Reshaping an antibody Fv against a Bacillaceae amidase

The starting design is an antibody Fv that sits across strands, loops and helices of an N-acetylmuramoyl-L-alanine amidase from Bacillaceae, possibly a single domain of it. All structures and binding effects here are predicted by computer; none is measured in a laboratory.

Target: MNYNTIIIEIHYSAASRGYKKGAFQLRGRKPEYVALQFWKQINKELSYRAELEKVIVEGDQDITQLVKELEIEEWNKSMNDNLPF

Starting design: VH: DVQLQESGPSLVKPSQTLSLTCSVTGDSVKGKFWSWIRKFPGNRLEYMGYVISPNLTIYNPSLKSRISITRDTSKNQYYLDLNSVTTEDTATYYCANYTLRYWGQGTLVTVSA VL: DIVLTQSPATLSVTPGNSVSLSCRASQSIEYFLHWYQQKSHESPRLLIKAADTRMSGIPSRFSGSGSGTDFTLSINSVETEDFGMYFCQQGFTDIYTFGGGTKLEIK

Predicted complex (target, then binder):
């Protein structure tokens, strides 16, 4: 079993600038997918509207664009799935 | 504009270690993930793995403990080492970025006595 | 492991006709399916990402569709430059897998 653990930092802006850092087991998932789930959890916990500013893995690997592209792809696919019919 | 170029020997003897270098231009090896893929005779492609950081590399389980992917950010290169090769490791080896948008030209490595 | 099964193994076609290539996954990979073209003595070329998103510079005669387990690459009005191998690849898991390929050849 591959128990690769990845350190993810998410920087965001809401009422003020914030960030959260966590350690996650990949368990066959892609780093950007795990990061997007972490961002979704952060958003659920916030009382204010938040903007994703930066996603850093392993201290210095900036995957912000990967996460944002994945989020856009999810949105585009969900719009098609949510059509009436 | 990202370009990748594989280099290394074209002939390796069984039981030796196959070692390849990927030279990257137009982007920094530091800060991004980088892949190795191989194509066997008969057109079967196998994803070998990718390097995330000096302490985290993701490997195809089919290669077990024979594979190592490392990088040297000062040279803007990353590397493949495949230990204990057999003739079944004869393939064209490609380096590529994480999303497989940019590929090197490929290098044929033949494993033969 | 997620197995991708491509069919047919070989397609013989007269230029100008249209074709469809199939890729089926052994389990749902949602929309994380990508299509590549590889011509003789070249490296693979990404055509379609995420099932249906055509890459910049890819001719509009190429299109992709599907989700879950069943995916299709369509080529309308095949041109002589389109002959070669076509591979699908799943990007759902951290270790990608590829289909066995479909050879597109002149009839």
């Amino acid at each position: 079993m591959n128990y690769n653990t990845i350190i993810i930092e998410i920087h965001y802006s809401a009422a003020s600038r914030g960030y959260k850092k966590g350690a996650f087991q990949l368990r066959g998932r892609k780093p950007e997918y795990v990061a997007l789930q972490f961002w979704k959890q952060i958003n659920k916990e916030l009382s204010y509207r938040a903007e994703l500013e930066k996603v850093i893995v392993e201290g210095d690997q900036d995957i912000t664009q990967l996460v944002k592209e994945l989020e856009i792809e999810e949105w585009n696919k969900s719009m098609n799935d949510n059509l009436p019919f | 504009d990202v370009q990748l170029q594989e280099s290394g020997p074209s002939l390796v003897k069984p039981s030796q270690t196959l070692s390849l270098t990927c030279s990257v231009t137009g982007d920094s090896v530091k800060g991004k993930f980088w892949s190795w893929i191989r194509k066997f005779p008969g057109n079967r492609l196998e994803y070998m793995g990718y390097v995330i950081s000096p302490n985290l590399t993701i490997y195809n389980p089919s290669l077990k403990s024979r594979i190592s992917i490392t990088r040297d950010t000062s040279k803007n290169q990353y590397y493949l080492d495949l230990n204990s090769v057999t003739t079944e490791d004869t393939a064209t080896y490609y380096c590529a970025n994480y999303t497989l948008r940019y590929w090197g030209q490929g290098t044929l490595v033949t494993v033969s006595a | 492991d997620i197995v991708l099964t491509q069919s047919p193994a070989t397609l013989s076609v007269t230029p100008g006709n249209s074709v469809s290539l199939s890729c089926r996954a052994s389990q749902s990979i949602e929309y994380f399916l990508h299509w590549y073209q590889q011509k003789s003595h070249e490296s693979p070329r990404l055509l379609i990402k995420a099932a249906d998103t055509r890459m910049s510079g890819i001719p509009s005669r190429f299109s992709g569709s599907g989700s879950g387990t069943d995916f299709t690459l369509s080529i309308n009005s095949v041109e002589t430059e389109d002959f070669g191998m076509y591979f699908c690849q799943q990007g759902f898991t951290d270790i990608y897998t590829f289909g066995g390929g479909t050879k597109l050849e002149i009839k």

Numbering runs sequentially along each chain. Binder residues are marked VH or VL, and unmarked residues are the target's. VH covers the strand residues Ile6, Glu58 and Gln61, while its CDR-H3 reaches Glu32 and Leu66. VL meets the loop at Gly28 and Lys30 and the helix from Leu70 to Lys77. Each trial mutates the baseline, the best design so far.

1. VH Leu56 rests against Asn4, Ile6 and Glu58, and VL Phe32 against Leu70. What do VH Leu56Ala and VL Phe32Leu do together? The design ranks far worse, with no reliable pose. Losing the ring against Leu70 may matter, but neither mutation is tested alone.

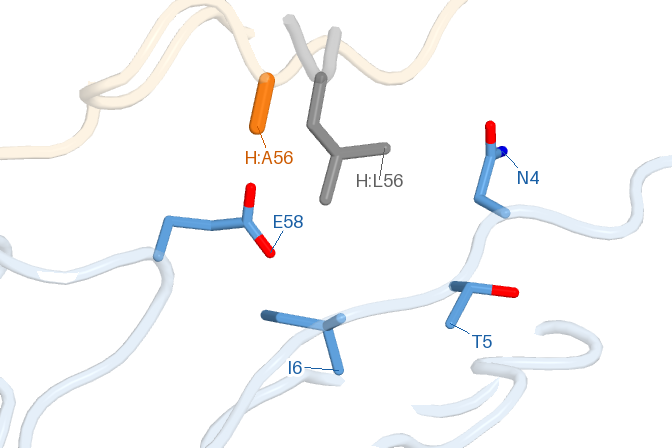
VH Leu56Ala on the baseline pose near Asn4, Ile6 and Glu58, with the old side chain gray, the new orange and the target blue. These views use one predicted model apiece and draw its polar contacts as dashes; the description keeps to bonds found in a majority of the models.

2. VH Phe33 contacts Pro31, Val57, Gln61 and Ile63, and VH Ile52 contacts Ile6. How do VH Phe33Tyr and VH Ile52Leu fare? By the model, binding is far less likely, and the placement is uncertain. An added hydroxyl or shifted branch may fit this largely nonpolar patch poorly.

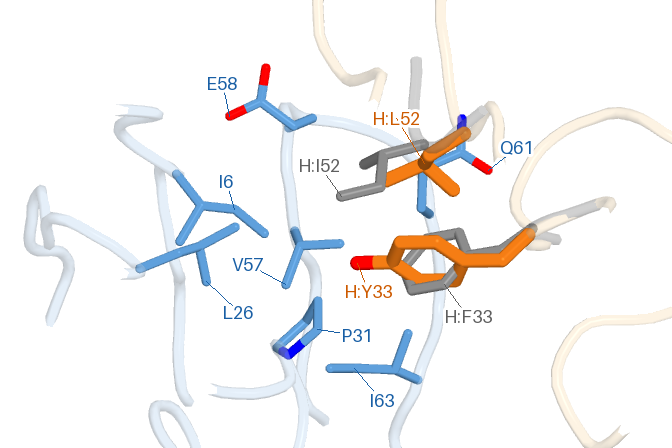
VH Phe33Tyr and VH Ile52Leu on the baseline pose near Ile6, Pro31 and Ile63.

3. VH Ile58 touches Asn4, and VL Tyr96 touches Lys30. VH Tyr98 lies against Lys30, Glu32 and Leu66, hydrogen-bonding to Glu32. What follows from VH Ile58Leu, VH Tyr98Phe and VL Tyr96Phe? The variant ranks far worse and has no convincing pose. Phenylalanine lacks the hydroxyl to bond with Glu32, one plausible cause.

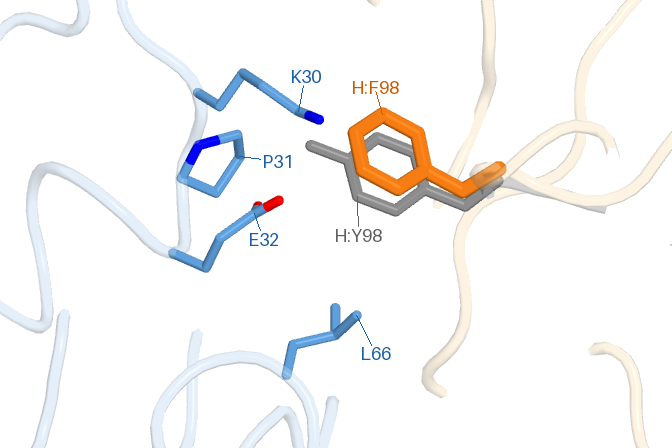
VH Tyr98Phe on the baseline pose near Lys30, Glu32 and Leu66.

4. What if VH Leu56Ile, beside Asn4, Ile6 and Glu58, accompanies VH Tyr98Asn at the Glu32 contact? This ranks far worse, with no dependable structure. Asparagine is polar, but probably too short to span Glu32 and Leu66.

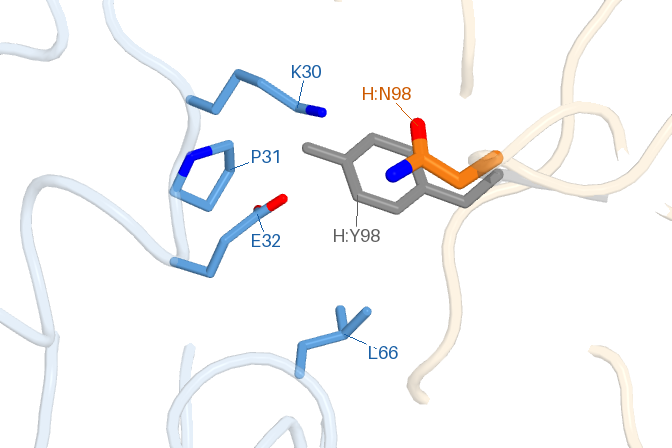
VH Tyr98Asn on the baseline pose near Glu32 and Leu66.

5. VL Asp94 lies against Gly28, and their backbones hydrogen-bond. How does VL Asp94Arg do with VH Tyr98Asn, which replaces Glu32's partner? The model finds binding far less likely and settles on no pose. Beyond the lost ring, a positive charge near Arg29 and Lys30 may be unwelcome.

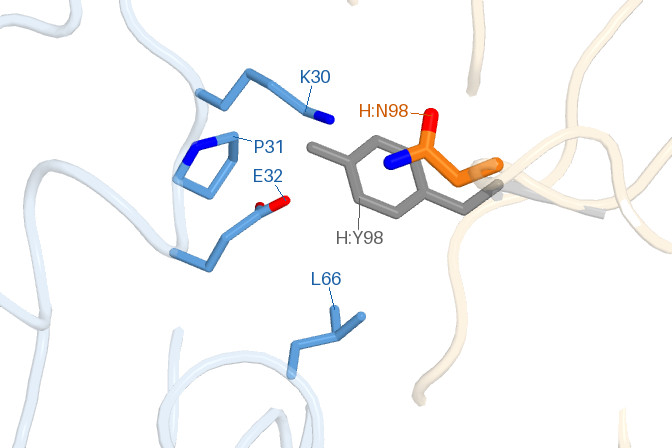
VH Tyr98Asn on the baseline pose near Lys30, Pro31 and Glu32.

6. VH Phe33 covers Pro31, Val57, Gln61 and Ile63, and VL Gly91 has a backbone hydrogen bond with Lys30. What comes of VH Phe33Leu and VL Gly91Ser? The design ranks better and becomes the baseline. The leucine only grazes Ile63 and Leu66, and the serine keeps the bond. VH Tyr50 gains contact with Pro31 and VL Asp94 with Lys30, while VL Tyr31 leaves Glu74. The smaller leucine may let its neighbours settle closer, though the serine could also contribute.

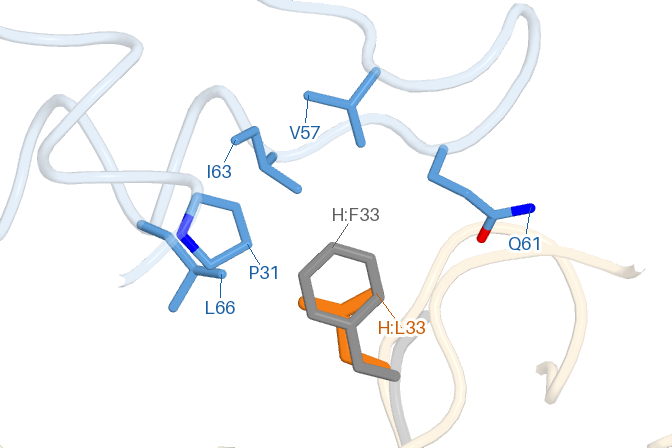
VH Phe33Leu with Pro31, Gln61, Ile63 and Leu66.

7. VH Lys32 has a backbone hydrogen bond with Gln61, and VL Tyr31 leans on Glu73 and Lys77. What is the effect of VH Lys32Arg and VL Tyr31Phe? The ranking is about the same, so the baseline stays. Arginine keeps the bond, and phenylalanine adds contact with Glu74, suggesting the hydroxyl is dispensable.

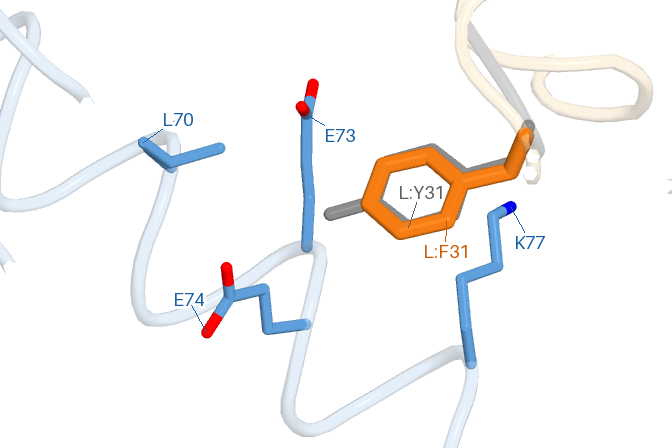
VL Tyr31Phe with Glu73, Glu74 and Lys77.

8. VH Tyr98 meets Lys30, Glu32 and Leu66, and VL Ser91 bonds to Lys30. Where do VH Tyr98Ile and VL Ser91Trp leave the design? It ranks far worse and cannot be placed reliably. Isoleucine's side chain cannot bond to Glu32, and tryptophan may crowd the target loop.

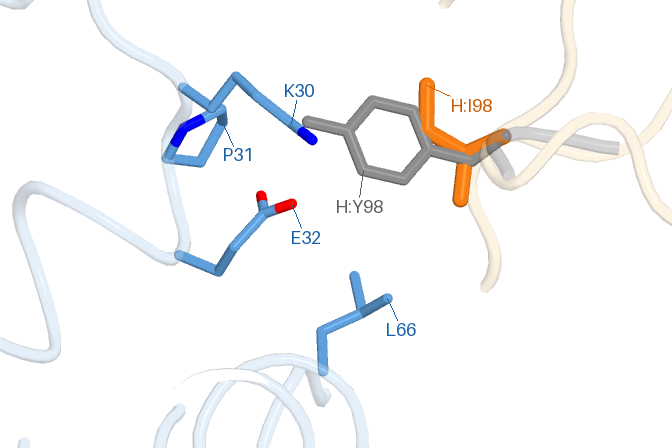
VH Tyr98Ile on the baseline pose near Lys30, Glu32 and Leu66.

9. VH Gly31 has a backbone hydrogen bond with Gln61, VL Tyr31 touches Glu73 and Lys77, and VL Tyr96 now just brushes Lys30. What about VH Gly31Gln, VL Tyr31Asp and VL Tyr96Trp? Binding becomes far less likely, by the model, and no clear pose emerges. Among several possible causes, the aspartate removes a ring and may repel Glu73.

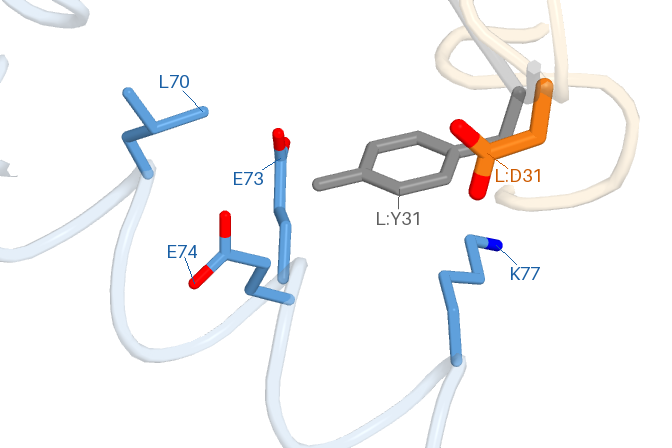
VL Tyr31Asp on the baseline pose near Glu73, Glu74 and Lys77.

10. How does the Fv respond to VH Leu56Ile, at the contact with Ile6 and Glu58, plus VL Tyr31Lys, at the contact with Glu73 and Lys77? It ranks far worse, without a trustworthy pose. Both charges at VL position 31 now appear in poorer variants, hinting that the helix prefers a ring.

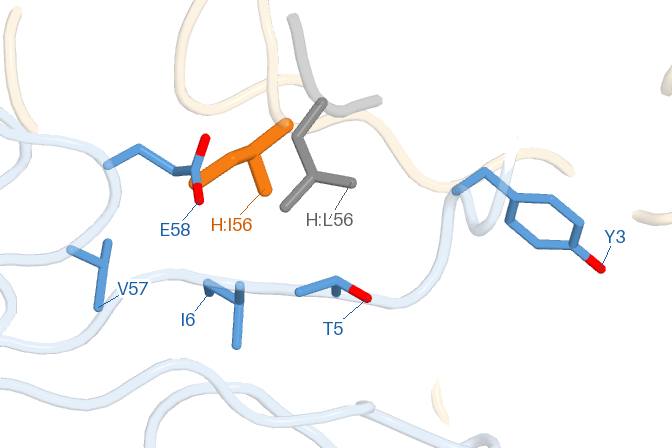
VH Leu56Ile on the baseline pose near Ile6 and Glu58.

11. VH Tyr50 touches Pro31, and VH Leu56 touches Ile6 and Glu58. What happens with VH Tyr50Leu and VH Leu56Lys? The pair ranks worse. The pose changes, the new leucine has no steady contact, and the lysine keeps only Glu58. Lost nonpolar packing may be responsible.

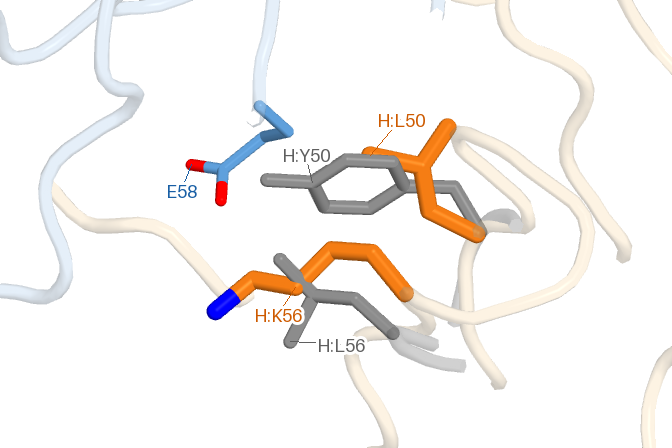
VH Leu56Lys and VH Tyr50Leu with Glu58, the old binder overlaid on the new pose.

12. VH Ile52 skims Ile6, Pro31, Val57, Glu58 and Gln61, VH Leu56 meets Ile6 and Glu58, and VL Tyr96 brushes Lys30. How do VH Ile52Thr, VH Leu56Ile and VL Tyr96His rank? Far worse, with no reliable contacts to explain it. Every variant carrying VH Leu56Ile fares badly, so branching near the backbone may fit poorly, though it is never isolated.

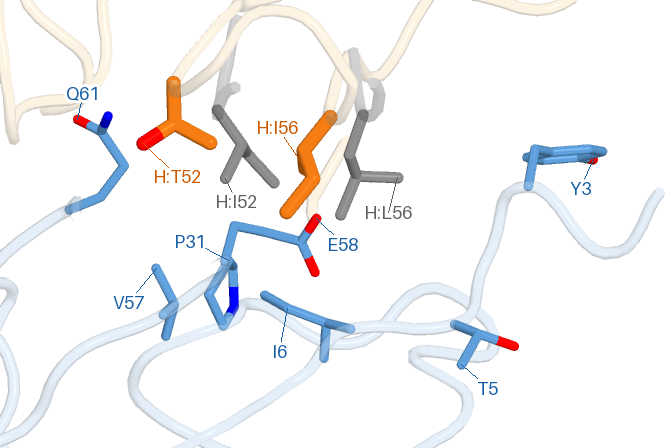
VH Leu56Ile and VH Ile52Thr on the baseline pose near Ile6, Pro31 and Glu58.

13. VH Gly31 bonds to Gln61, VL Tyr31 meets Glu73 and Lys77, and VL Tyr96 grazes Lys30. What do VH Gly31Asn, VL Tyr31Phe and VL Tyr96Asp produce? A design more likely to bind, by the model, and a new baseline. The aspartate forms a salt bridge with Lys30, the phenylalanine spans Leu70, Glu73, Glu74 and Lys77, and the asparagine only skims Gln61 and Asp62. VL Phe92 gains Arg29 and VH Leu33 gains Gln61, while some packing at Lys30 and Pro31 goes. Charge pairing is a likely contributor, since VL Tyr31Phe brings no evident gain in trial 7.

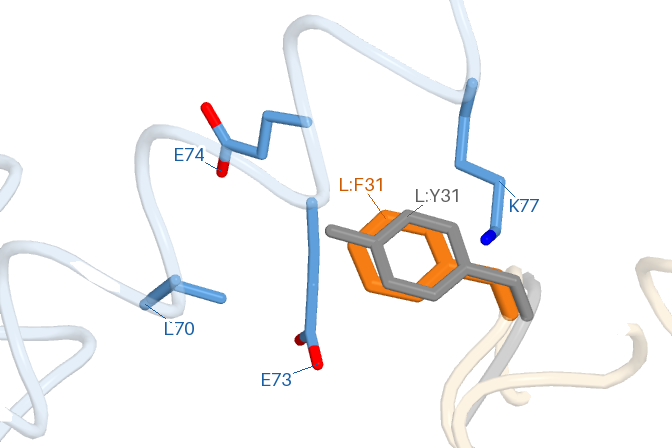
VL Tyr31Phe with Leu70, Glu73, Glu74 and Lys77.

14. VH Leu56 contacts Asn4, Ile6 and Glu58, VH Thr57 grazes Asn4, and VL Asp94 hydrogen-bonds with Asn2, Gly28 and Lys30. What results from VH Leu56Tyr, VH Thr57His and VL Asp94Lys? The variant ranks far worse. Tyrosine keeps only Glu58, histidine has no stable partner, and lysine holds only Gly28. Bulk by the strand and charge reversal near Lys30 may both hurt.

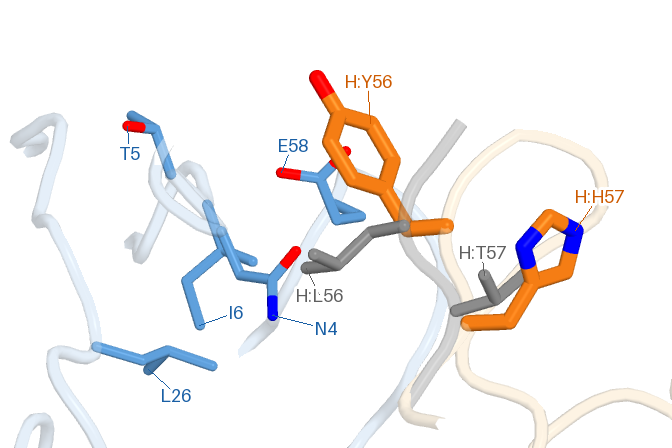
VH Leu56Tyr and VH Thr57His with Asn4, Ile6 and Glu58.

15. VL Asp52 and VL Asp96 form salt bridges with Lys77 and Lys30, respectively. How do VL Asp52Leu and VL Asp96Ser compare? By the model, they make binding less likely. Leucine touches Asn80, serine scarcely reaches Lys30, and the bridge from VH Arg71 to Asp60 also disappears. New VH contacts apparently cannot repay the lost charge pairs.

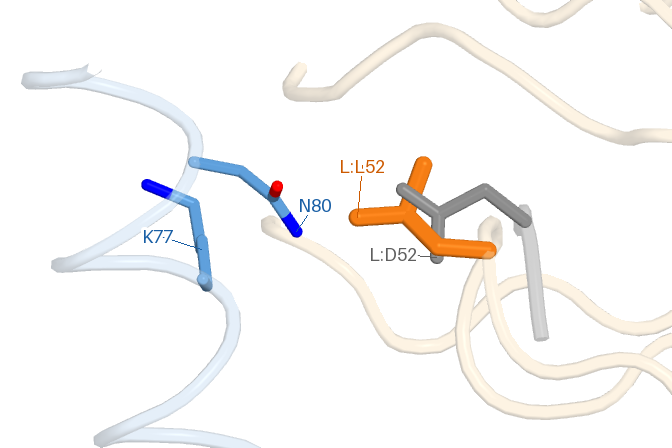
VL Asp52Leu with Lys77 and Asn80.

16. VH Ile52 sits against Ile6, Pro31 and Glu58, VL Phe31 covers the helix from Leu70 to Lys77, and VL Phe92 holds Arg29. What of VH Ile52Val, VL Phe31Leu and VL Phe92Met? Together they rank far worse. Valine gains a backbone bond with Gln61, but leucine keeps only Lys77, methionine merely brushes Lys30, and the salt bridges to Asp60 and Lys77 vanish. The flat rings probably help seat VL.

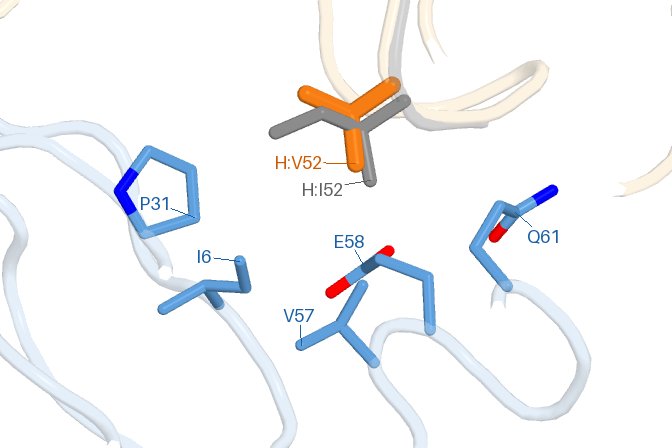
VH Ile52Val with Ile6, Pro31, Glu58 and Gln61.

17. VH Tyr50 lightly touches Lys30 and Pro31, and VL Ser91 now only skims Lys30. How do VH Tyr50Phe and VL Ser91Lys turn out? The model rates binding far less likely. Phenylalanine settles on Pro31 and the new lysine makes a backbone bond with Lys30, but VL Phe92 loses Arg29 and VL Thr93 loses its bond to Lys30. A long, positive side chain may unsettle CDR-L3 against this basic loop.

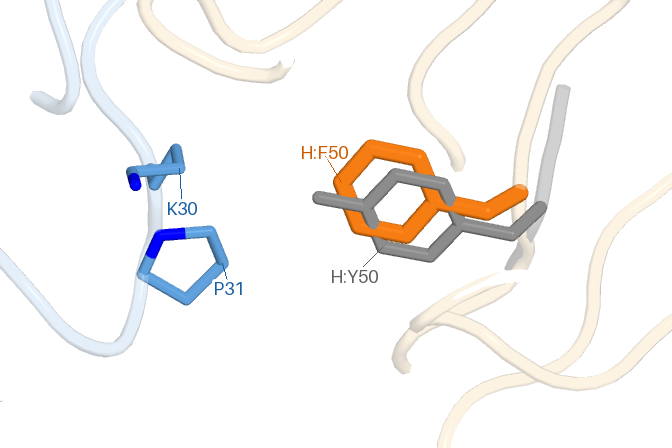
VH Tyr50Phe with Lys30 and Pro31.

18. VH Asn31 skims Gln61 and Asp62, and VH Leu56 rests on Asn4, Ile6 and Glu58. What do VH Asn31Gly and VH Leu56Ala bring? The design ranks better, and both are kept. The restored glycine bonds backbone to backbone with Asp62, while alanine just grazes Thr5 and Ile6. VH Ile52 gains a backbone bond with Gln61, VH Ile58 meets Asn4, and VH Tyr98 meets Pro31. Smaller residues may let VH approach more closely. Alanine's acceptance here casts suspicion on VL Phe32Leu in trial 1, although the baselines differ.

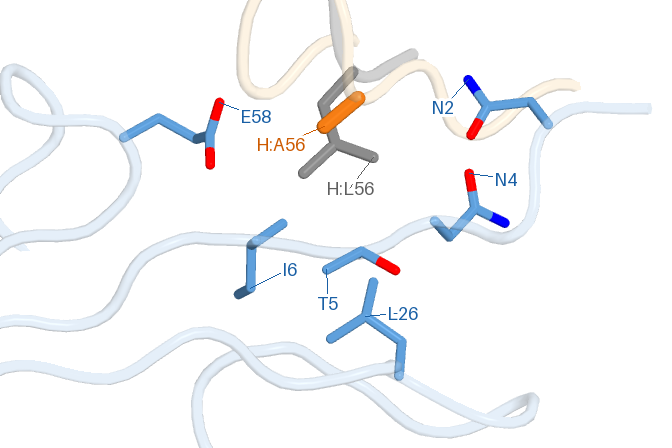
VH Leu56Ala with Asn4, Thr5, Ile6 and Glu58.

The design from trial 18 is the best overall and ranks far better than the start, with a confidently predicted interface. It carries VH Phe33Leu, VH Leu56Ala, VL Tyr31Phe, VL Gly91Ser and VL Tyr96Asp.

Final design: VH: DVQLQESGPSLVKPSQTLSLTCSVTGDSVKGKLWSWIRKFPGNRLEYMGYVISPNATIYNPSLKSRISITRDTSKNQYYLDLNSVTTEDTATYYCANYTLRYWGQGTLVTVSA VL: DIVLTQSPATLSVTPGNSVSLSCRASQSIEFFLHWYQQKSHESPRLLIKAADTRMSGIPSRFSGSGSGTDFTLSINSVETEDFGMYFCQQSFTDIDTFGGGTKLEIK

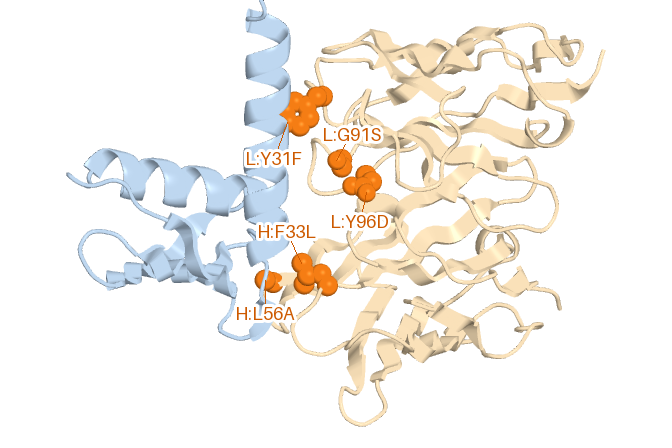
The final complex, with the target pale blue, the binder pale orange and side chains that differ from the start as orange spheres.

Because the mutations come in groups, the target's preferences at single positions are inferences. The predictions favor acidic partners for its lysines, VL Asp96 for Lys30 and VL Asp52 for Lys77, along with VL Asp94 beside Gly28. They favor rings at VL Phe31 and VL Phe32 against the helix, VL Phe92 against Arg29, and VH Tyr98, whose hydroxyl can reach Glu32. Along the strands they favor small VH Gly31 and VH Ala56 and aliphatic VH Leu33 and VH Ile52, with VH Ser53 bonding to Glu58 and VH Arg71 pairing with Asp60. They argue against replacing VH Tyr98, putting isoleucine or a larger residue than leucine at VH position 56, removing the ring at VL position 31, or adding positive charge at VL positions 91 and 94.